# Reading a minibinder's interface with I-CreI

The target, the DNA endonuclease I-CreI from *Chlamydomonas reinhardtii*: MNTKYNKEFLLYLAGFVDGDGSIIAQIKPNQSYKFKHQLSLTFQVTQKTQRRWFLDKLVDEIGVGYVRDRGSVSDYILSEIKPLHNFLTQLQPFLKLKQKQANLVLKIIEQLPSAKESPDKFLEVCTWVDQIAALNDSKTRKTTSETVRAVLDSLSEKKKSSP

The starting minibinder: MTEEQKRILEHLSVMRANNKSAIALTEEAMADAKKMPSPNSPAAYDILDAILDKLHGEAELLSEAEYLVE

Predicted starting complex, target first:
Amino acid sequence: MNTKYNKEFLLYLAGFVDGDGSIIAQIKPNQSYKFKHQLSLTFQVTQKTQRRWFLDKLVDEIGVGYVRDRGSVSDYILSEIKPLHNFLTQLQPFLKLKQKQANLVLKIIEQLPSAKESPDKFLEVCTWVDQIAALNDSKTRKTTSETVRAVLDSLSEKKKSSP
Amino acid sequence: MTEEQKRILEHLSVMRANNKSAIALTEEAMADAKKMPSPNSPAAYDILDAILDKLHGEAELLSEAEYLVE
């Protein structure tokens, strides 16, 4: 799980990711979580499906992740937290256009344990997800830190009114 | 590492292996659904694709659980 990547590979890939890669964070409603939301973090590379062989090669070279087809387009996807942290830690120094998003994802991962225990810390981490979305120019988000705040305020009011 | 942490991580390891096997089987079933001589081929493929999405979501959750337990 703590694979050390070759520097020549990281230099090439950082340039490619700045062009065709995405570093994504999402807040997904999920009643199984203490604060009713899953934080989902994804590194993604998209190509036309006729170039899927390049994405399959990324699976082999990164050693984790998978490839998904969605019609004429395919995606390499890495969402597993520990491998993602290890990969982005090594890639981040070479990124030029997406370095801020990478650093925010690393920060979110490192704070996840404390964020799971405190609603105020969870909300703070959710604002970092908002920042990633803003850096990615995302316009169609359903769940933001403000959505989470409303849910958490409702849960707090229910606890106070319970005998 | 406590004994409780060790046991949880051992279970998660088995769950990850089962998840990987289920993903592989689902991908094989999707390939077969494409070849099915039936008007239901697209619907079967779409349901299997939805199952595959859930299995990758499970892999993400298993990774999170491992991280929190370690």
């Amino acid at each position: 799980m703590n694979t050390k990547y070759n520097k020549e590979f990281l230099l090439y890939l950082a340039g490619f990711v700045d062009g065709d890669g995405s570093i994504i964070a999402q807040i997904k409603p999920n009643q199984s979580y203490k604060f009713k939301h899953q934080l989902s973090l994804t590194f993604q590379v998209t190509q036309k499906t006729q170039r899927r062989w390049f994405l399959d090669k990324l699976v082999d070279e990164i050693g984790v992740g998978y490839v998904r087809d969605r019609g004429s387009v395919s995606d390499y996807i890495l969402s597993e937290i520990k491998p993602l942290h290890n990969f982005l830690t090594q890639l981040q120094p070479f990124l030029k256009l997406k370095q801020k998003q990478a650093n925010l994802v690393l920060k979110i991962i490192e704070q996840l344990p404390s964020a799971k225990e405190s609603p105020d810390k969870f909300l703070e981490v959710c604002t970092w997800v908002d920042q990633i979305a803003a850096l990615n120019d995302s316009k169609t988000r359903k769940t933001t830190s403000e959505t989470v705040r409303a849910v958490l305020d409702s849960l707090s009011e229910k606890k106070k009114s319970s005998p | 590492m406590t004994e409780e942490q060790k046991r949880i991580l051992e279970h998660l390891s088995v769950m990850r292996a089962n998840n990987k096997s289920a993903i592989a089987l689902t991908e094989e079933a999707m390939a077969d659904a494409k070849k099915m001589p039936s008007p239901n081929s697209p619907a079967a493929y779409d349901i299997l694709d939805a199952i595959l999405d859930k299995l990758h979501g499970e892999a993400e959750l298993l990774s999170e659980a491992e991280y929190l337990v370690e």

The binder's second helix lies across target strands bearing Gln38, Ser40, Tyr66 and Arg68, loops bearing Tyr33 and Glu80, and a helical patch including Ile81, Ile109 and Pro113. All structures and binding effects here are computed predictions, not measurements. Mutations are always in the binder, and each variant is built on and compared with the best design so far.

## 1. Position 70

True or false: glutamate 70 to histidine, replacing a terminal salt bridge to the target's Lys82, strengthens predicted binding. False; predicted binding is essentially unchanged, so the starting design stays. Histidine finds no lasting partner, suggesting that this bridge contributes little.

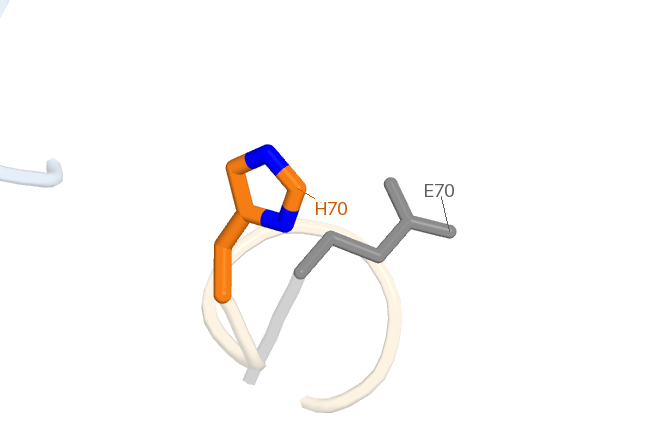
Glutamate 70 to histidine is overlaid with no target residue in range; close-ups show old side chains in gray, new ones in orange and target residues in blue. In every panel, a dashed line is a polar contact in that particular model; some don't hold up in repeat predictions, and the text doesn't count them.

## 2. Positions 40 and 54

Is the target predicted to be bound less tightly after asparagine 40 to leucine and lysine 54 to glutamate, at second-helix positions without steady target contacts? No, about equally tightly in the prediction, and neither is kept. Both new residues also stay off the target, which probably explains it.

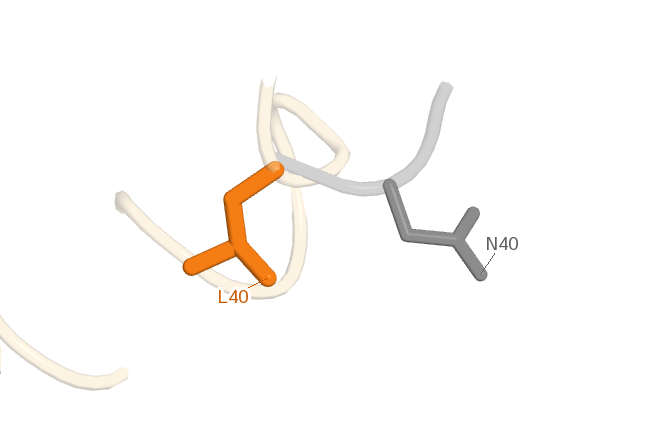
Asparagine 40 to leucine is overlaid, with no target residue close enough to draw.

## 3. Position 63

Ser63 rests against the target's Glu80 and hydrogen-bonds to its Ile81 backbone. What does serine 63 to phenylalanine do to the complex? It greatly weakens predicted binding, leaving no reliable placement, and is dropped. The ring cannot replace the hydroxyl's bond and probably lacks room.

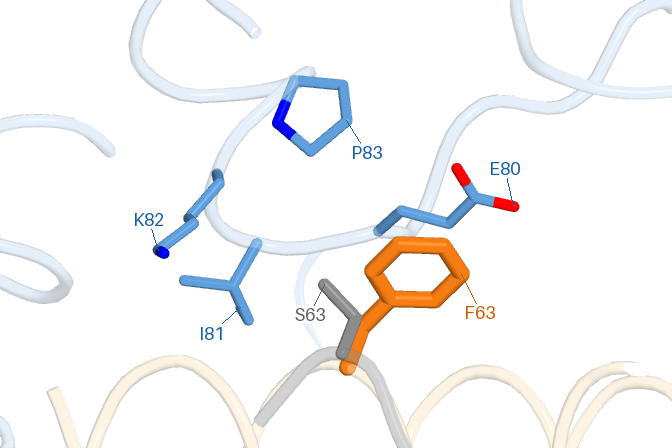
Serine 63 to phenylalanine is shown with target Glu80, Ile81 and Lys82.

## 4. Positions 61 and 63

Leu61 leans on the target's Tyr33, and Ser63 bonds to the target's backbone. Is a variant with leucine 61 to phenylalanine and serine 63 to aspartate expected to bind worse? Yes, much worse in the prediction, and it is discarded. Its position is uncertain. Either mutation could be responsible, though aspartate cannot donate a hydrogen bond as serine can.

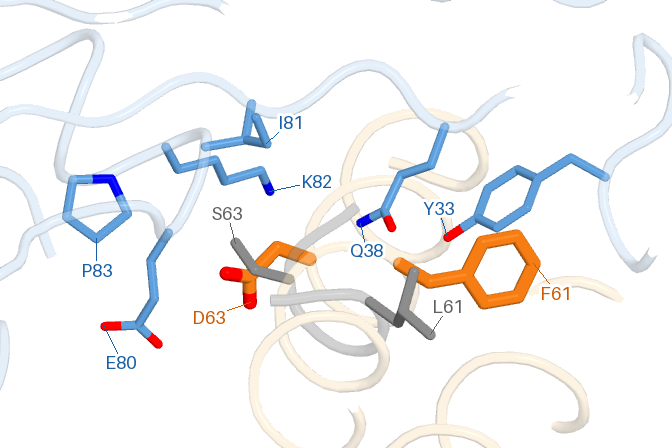
Leucine 61 to phenylalanine and serine 63 to aspartate appear with target Tyr33, Gln38, Glu80 and Ile81.

## 5. Positions 59 and 63

Ala59 only grazes the target's Glu80, on which Ser63 rests. True or false: alanine 59 to tryptophan with serine 63 to glutamate strengthens modelled binding. False; predicted binding falls sharply, and the pair is rejected. No clear arrangement emerges. Losing the hydroxyl and adding negative charge beside Glu80 could explain this, as could tryptophan's bulk.

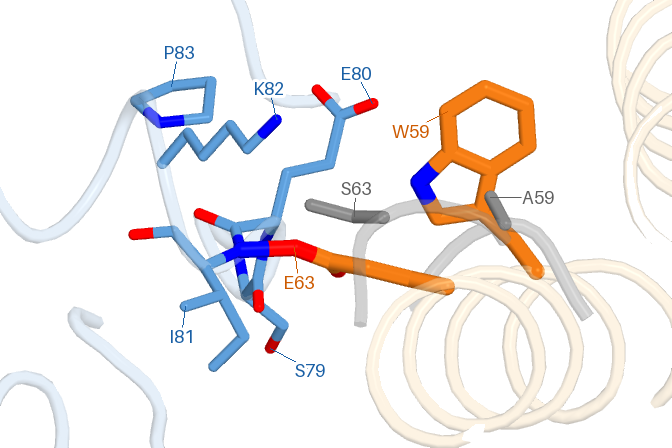
Alanine 59 to tryptophan and serine 63 to glutamate appear with target Ser79, Glu80 and Ile81.

## 6. Positions 56 and 66

His56 lies against the target's Tyr66, while the binder's Glu66 has no steady partner. Will computed binding be less tight after histidine 56 to proline and glutamate 66 to arginine? Yes, far less tight by prediction, and neither stays. The binder cannot be placed with confidence. Proline is the likelier cause, since it disrupts helices.

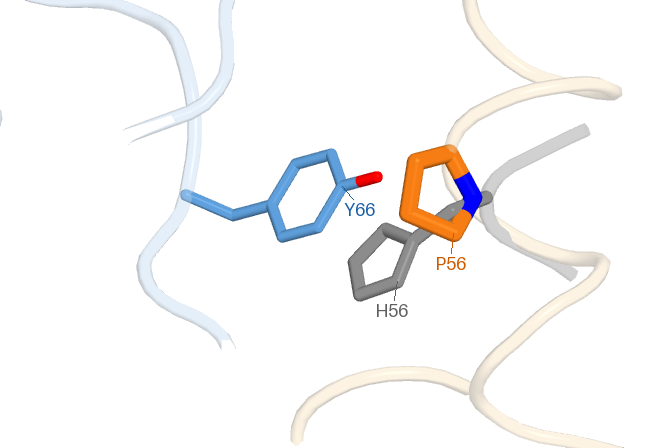
Histidine 56 to proline is overlaid beside target Tyr66.

## 7. Position 66

What does glutamate 66 to lysine, reversing a charge with no steady target contact, do to binding? Nothing notable is predicted, so glutamate stays. Lysine also lacks a partner, although the binder's Asp49 and Leu52 now reach the target's Arg68. This tolerance of positive charge points further toward proline in variant 6.

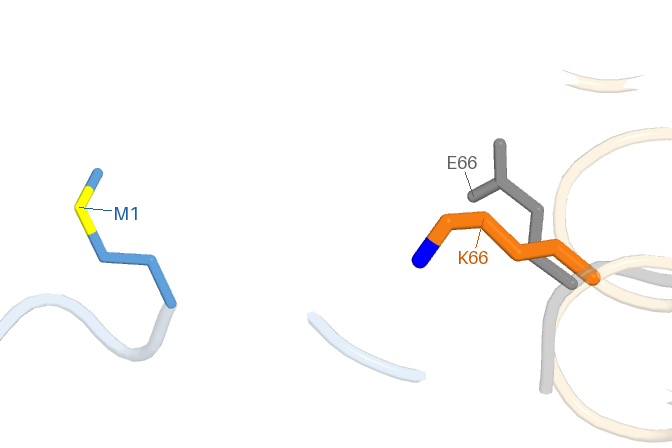
Glutamate 66 to lysine is shown with target Met1.

## 8. Positions 59 and 67

Ala59 skims the target's Glu80. Tyr67 nestles among the target's Ile81, Lys82, Ile109 and Pro113, hydrogen-bonding to the Ile109 backbone. Is a variant with alanine 59 to leucine and tyrosine 67 to lysine expected to bind worse? Yes, it is predicted to bind far worse and is dropped. It has no dependable placement. Lysine probably suits this largely nonpolar pocket poorly, though leucine may contribute.

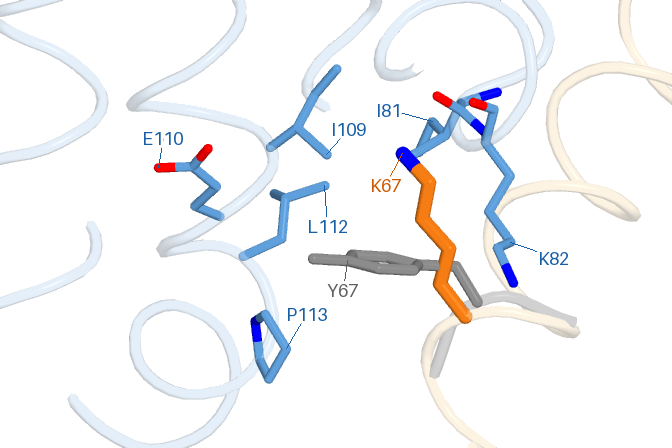
Tyrosine 67 to lysine is overlaid among target Ile81, Lys82, Ile109 and Pro113.

## 9. Position 68

True or false: leucine 68 to tryptophan, enlarging a side chain that touches the target's Pro113 and Lys116, strengthens predicted binding. False; modelled binding is much weaker, so leucine stays. The binding arrangement becomes uncertain, perhaps because the double ring is too large here.

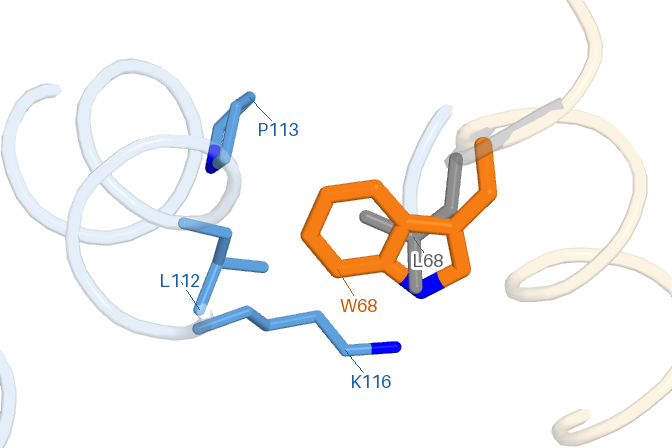
Leucine 68 to tryptophan is shown with target Leu112, Pro113 and Lys116.

## 10. Positions 16 and 67

Arg16, on the first helix, forms a salt bridge with the target's Glu80, and Tyr67 fills the pocket by its Ile109. Will arginine 16 to lysine with tyrosine 67 to leucine loosen modelled binding? Yes, greatly in the prediction, and both are discarded. No trustworthy placement results. Lysine preserves the charge, so suspicion falls on losing tyrosine's ring and hydroxyl.

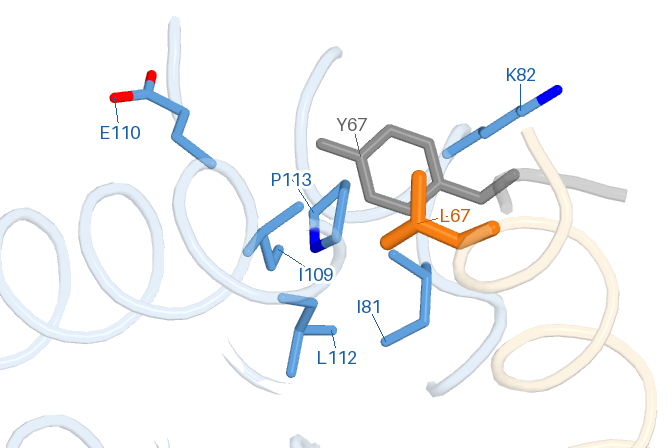
Tyrosine 67 to leucine is shown with target Ile81, Lys82, Ile109 and Pro113.

## 11. Positions 53 and 64

Asp53 forms a salt bridge with the target's Arg68. Glu64 forms one with the target's Lys116, hydrogen-bonds to Tyr33 and touches Ile81. What do aspartate 53 to tryptophan and glutamate 64 to aspartate do to binding? They weaken it in the prediction and are not kept. Tryptophan lies against the target's Tyr66 and Arg68, while the shorter aspartate retains only the Tyr33 bond. The added packing apparently cannot offset the lost contacts.

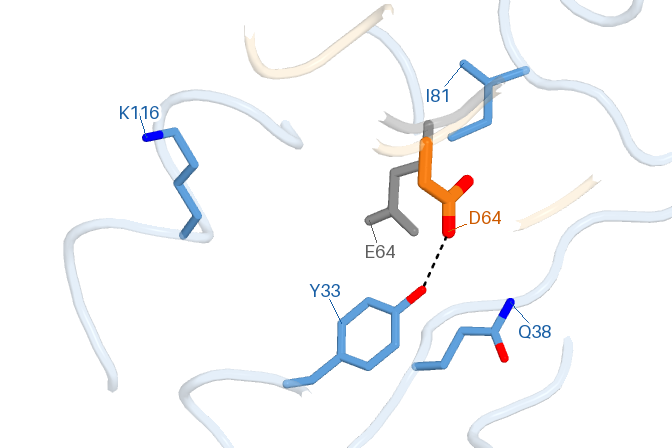
Glutamate 64 to aspartate is shown with target Tyr33, Ile81 and Lys116.

## 12. Positions 16 and 23

Arg16 pairs with the target's Glu80, while Ile23, also on the first helix, has no steady target contact. Is a variant with arginine 16 to methionine and isoleucine 23 to valine expected to bind worse? No, it is predicted to bind better and becomes the best design so far. Methionine only brushes Glu80, and valine stays off the target. The binder's Lys20 takes over the salt bridge, and its Leu68 reaches the target's Leu112, though Glu64 loses its Lys116 bridge. This rearrangement may help, but neither mutation can be credited alone.

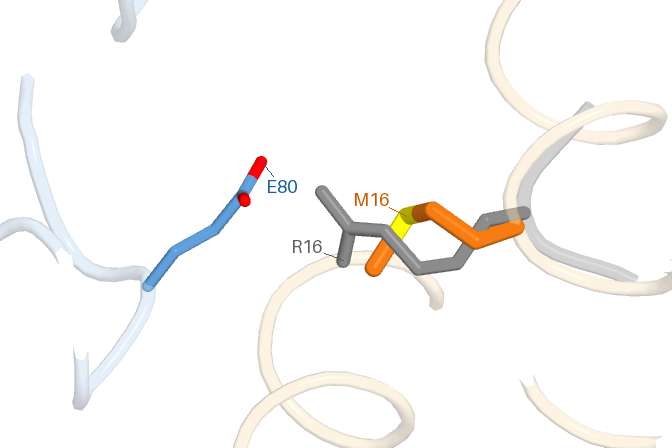
Arginine 16 to methionine is shown with target Glu80.

## 13. Position 70

True or false: glutamate 70 to alanine, removing the salt bridge to the target's Lys82, strengthens predicted binding. False; computed binding is about the same, and glutamate stays. Like histidine, alanine makes no steady contact, so the bridge again looks dispensable.

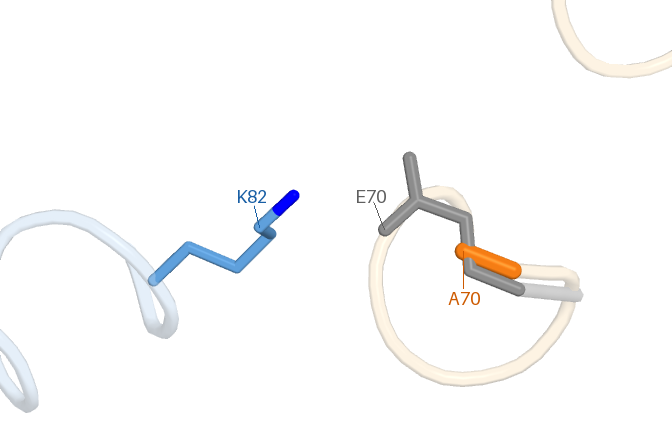
Glutamate 70 to alanine is shown with target Lys82.

## 14. Positions 63 and 70

Ser63 bonds to the target's Ile81 backbone, and Glu70 pairs with its Lys82. Will modelled binding be less tight after serine 63 to alanine and glutamate 70 to glutamine? Yes, much less tight by prediction, and the pair is rejected. The placement is unreliable. Position 70 tolerates other changes and alanine adds no bulk, so the missing hydroxyl is the likely cause.

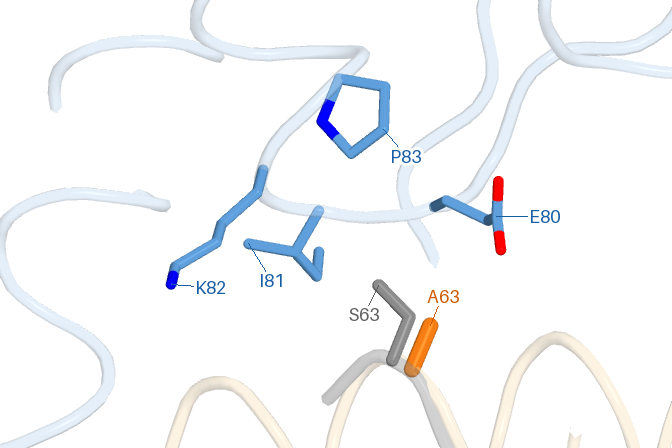
Serine 63 to alanine is shown with target Glu80, Ile81 and Lys82.

## 15. Position 59

What does alanine 59 to arginine, lengthening a side chain that hardly reaches the target's Glu80, do to the complex? It strengthens predicted binding and is carried forward. Arginine lies against Glu80, while the binder's Glu64 loses touch with the target's Ile81. Added reach and complementary charge probably help, although no salt bridge is seen.

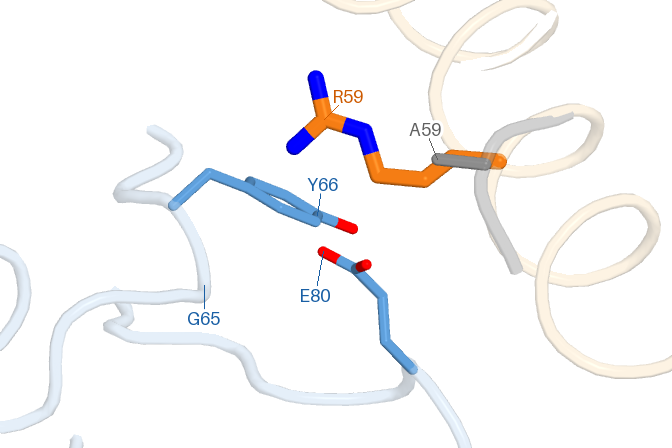
Alanine 59 to arginine is shown with target Gly65, Tyr66 and Glu80.

## 16. Positions 60 and 67

Glu60 hydrogen-bonds to the target's Gln38 and Ser40 and touches Ser79, while Tyr67 occupies its pocket. Is a variant with glutamate 60 to leucine and tyrosine 67 to arginine expected to bind worse? Yes, far worse in the prediction, and neither is kept. No convincing arrangement remains. Leucine cannot make those bonds, and arginine brings charge to a nonpolar pocket; either could be responsible.

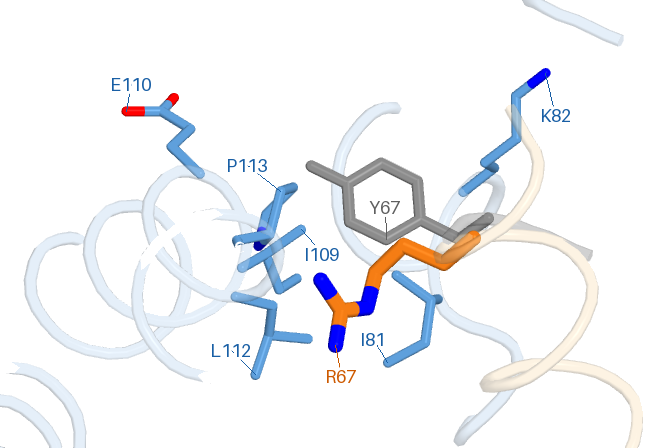
Tyrosine 67 to arginine is overlaid among target Ile81, Ile109, Leu112 and Pro113.

## 17. Position 68

Leu68 now touches the target's Leu112, Pro113 and Lys116. True or false: leucine 68 to phenylalanine strengthens computed binding. False; predicted binding is essentially unchanged, so leucine stays. Phenylalanine keeps the same partners, suggesting room for its ring but not for tryptophan's larger one.

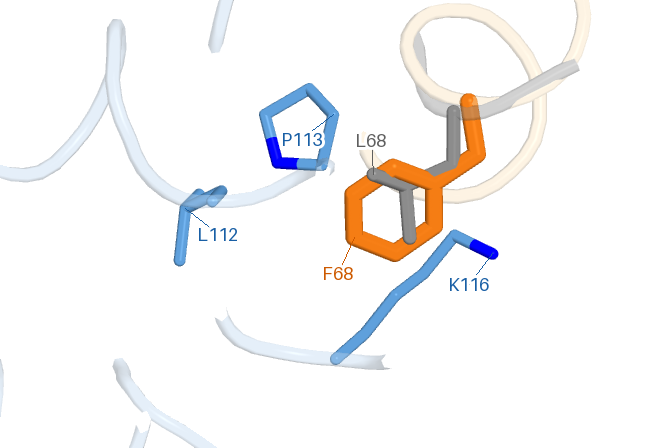
Leucine 68 to phenylalanine is shown with target Leu112, Pro113 and Lys116.

## 18. Positions 40 and 61

The binder's Asn40 has no steady partner, and Leu61 leans on the target's Tyr33 and Gln38. Will modelled binding be less tight after asparagine 40 to leucine and leucine 61 to glutamine? No, tighter binding is predicted, and both are kept. Leu40 stays off the target, while Gln61 hydrogen-bonds to Tyr33 and the binder's Glu60 loses its bond to Gln38. The new bond plausibly explains the gain, though glutamine is never tested alone.

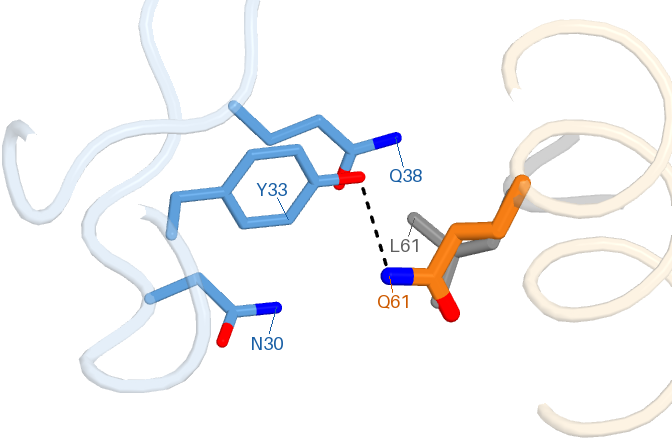
Leucine 61 to glutamine is shown with target Asn30, Tyr33 and Gln38.

## What this target wants

Variant 18 is the best overall, carrying Met16, Val23, Leu40, Arg59 and Gln61, and is predicted to bind far better than the starting design.

Its sequence: MTEEQKRILEHLSVMMANNKSAVALTEEAMADAKKMPSPLSPAAYDILDAILDKLHGEREQLSEAEYLVE

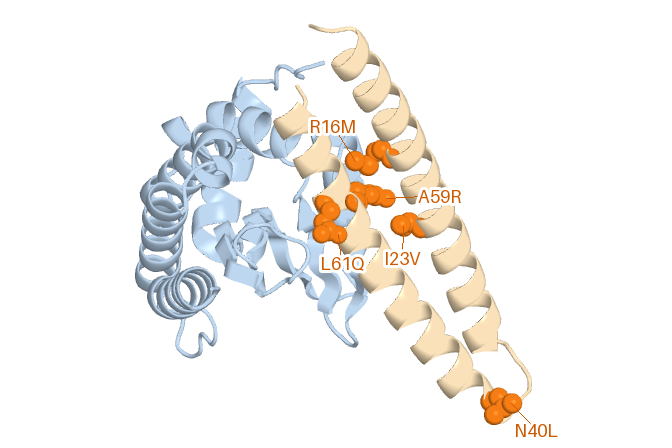
The final complex shows the target in pale blue, the binder in pale orange and the changed side chains as orange spheres.

The predictions favor a continuous second helix with Ser63 and Tyr67 hydrogen-bonded to the target's backbone and the tyrosine ring in the pocket by Ile109. Every variant replacing either fares far worse, although only serine 63 to phenylalanine is tested alone.

Around these, they favor arginine at binder position 59 against the target's Glu80, leucine or phenylalanine at 68 against Pro113, and probably glutamine at 61 for Tyr33. Acidic side chains appear worth keeping at 53, 60 and 64, facing the target's Arg68, Ser40 and Lys116 respectively, as does His56 against Tyr66. Binder positions 66 and 70 tolerate change.

They argue against losing the hydroxyl at 63, nonaromatic replacements at 67, tryptophan at 68 and proline within the binding helix.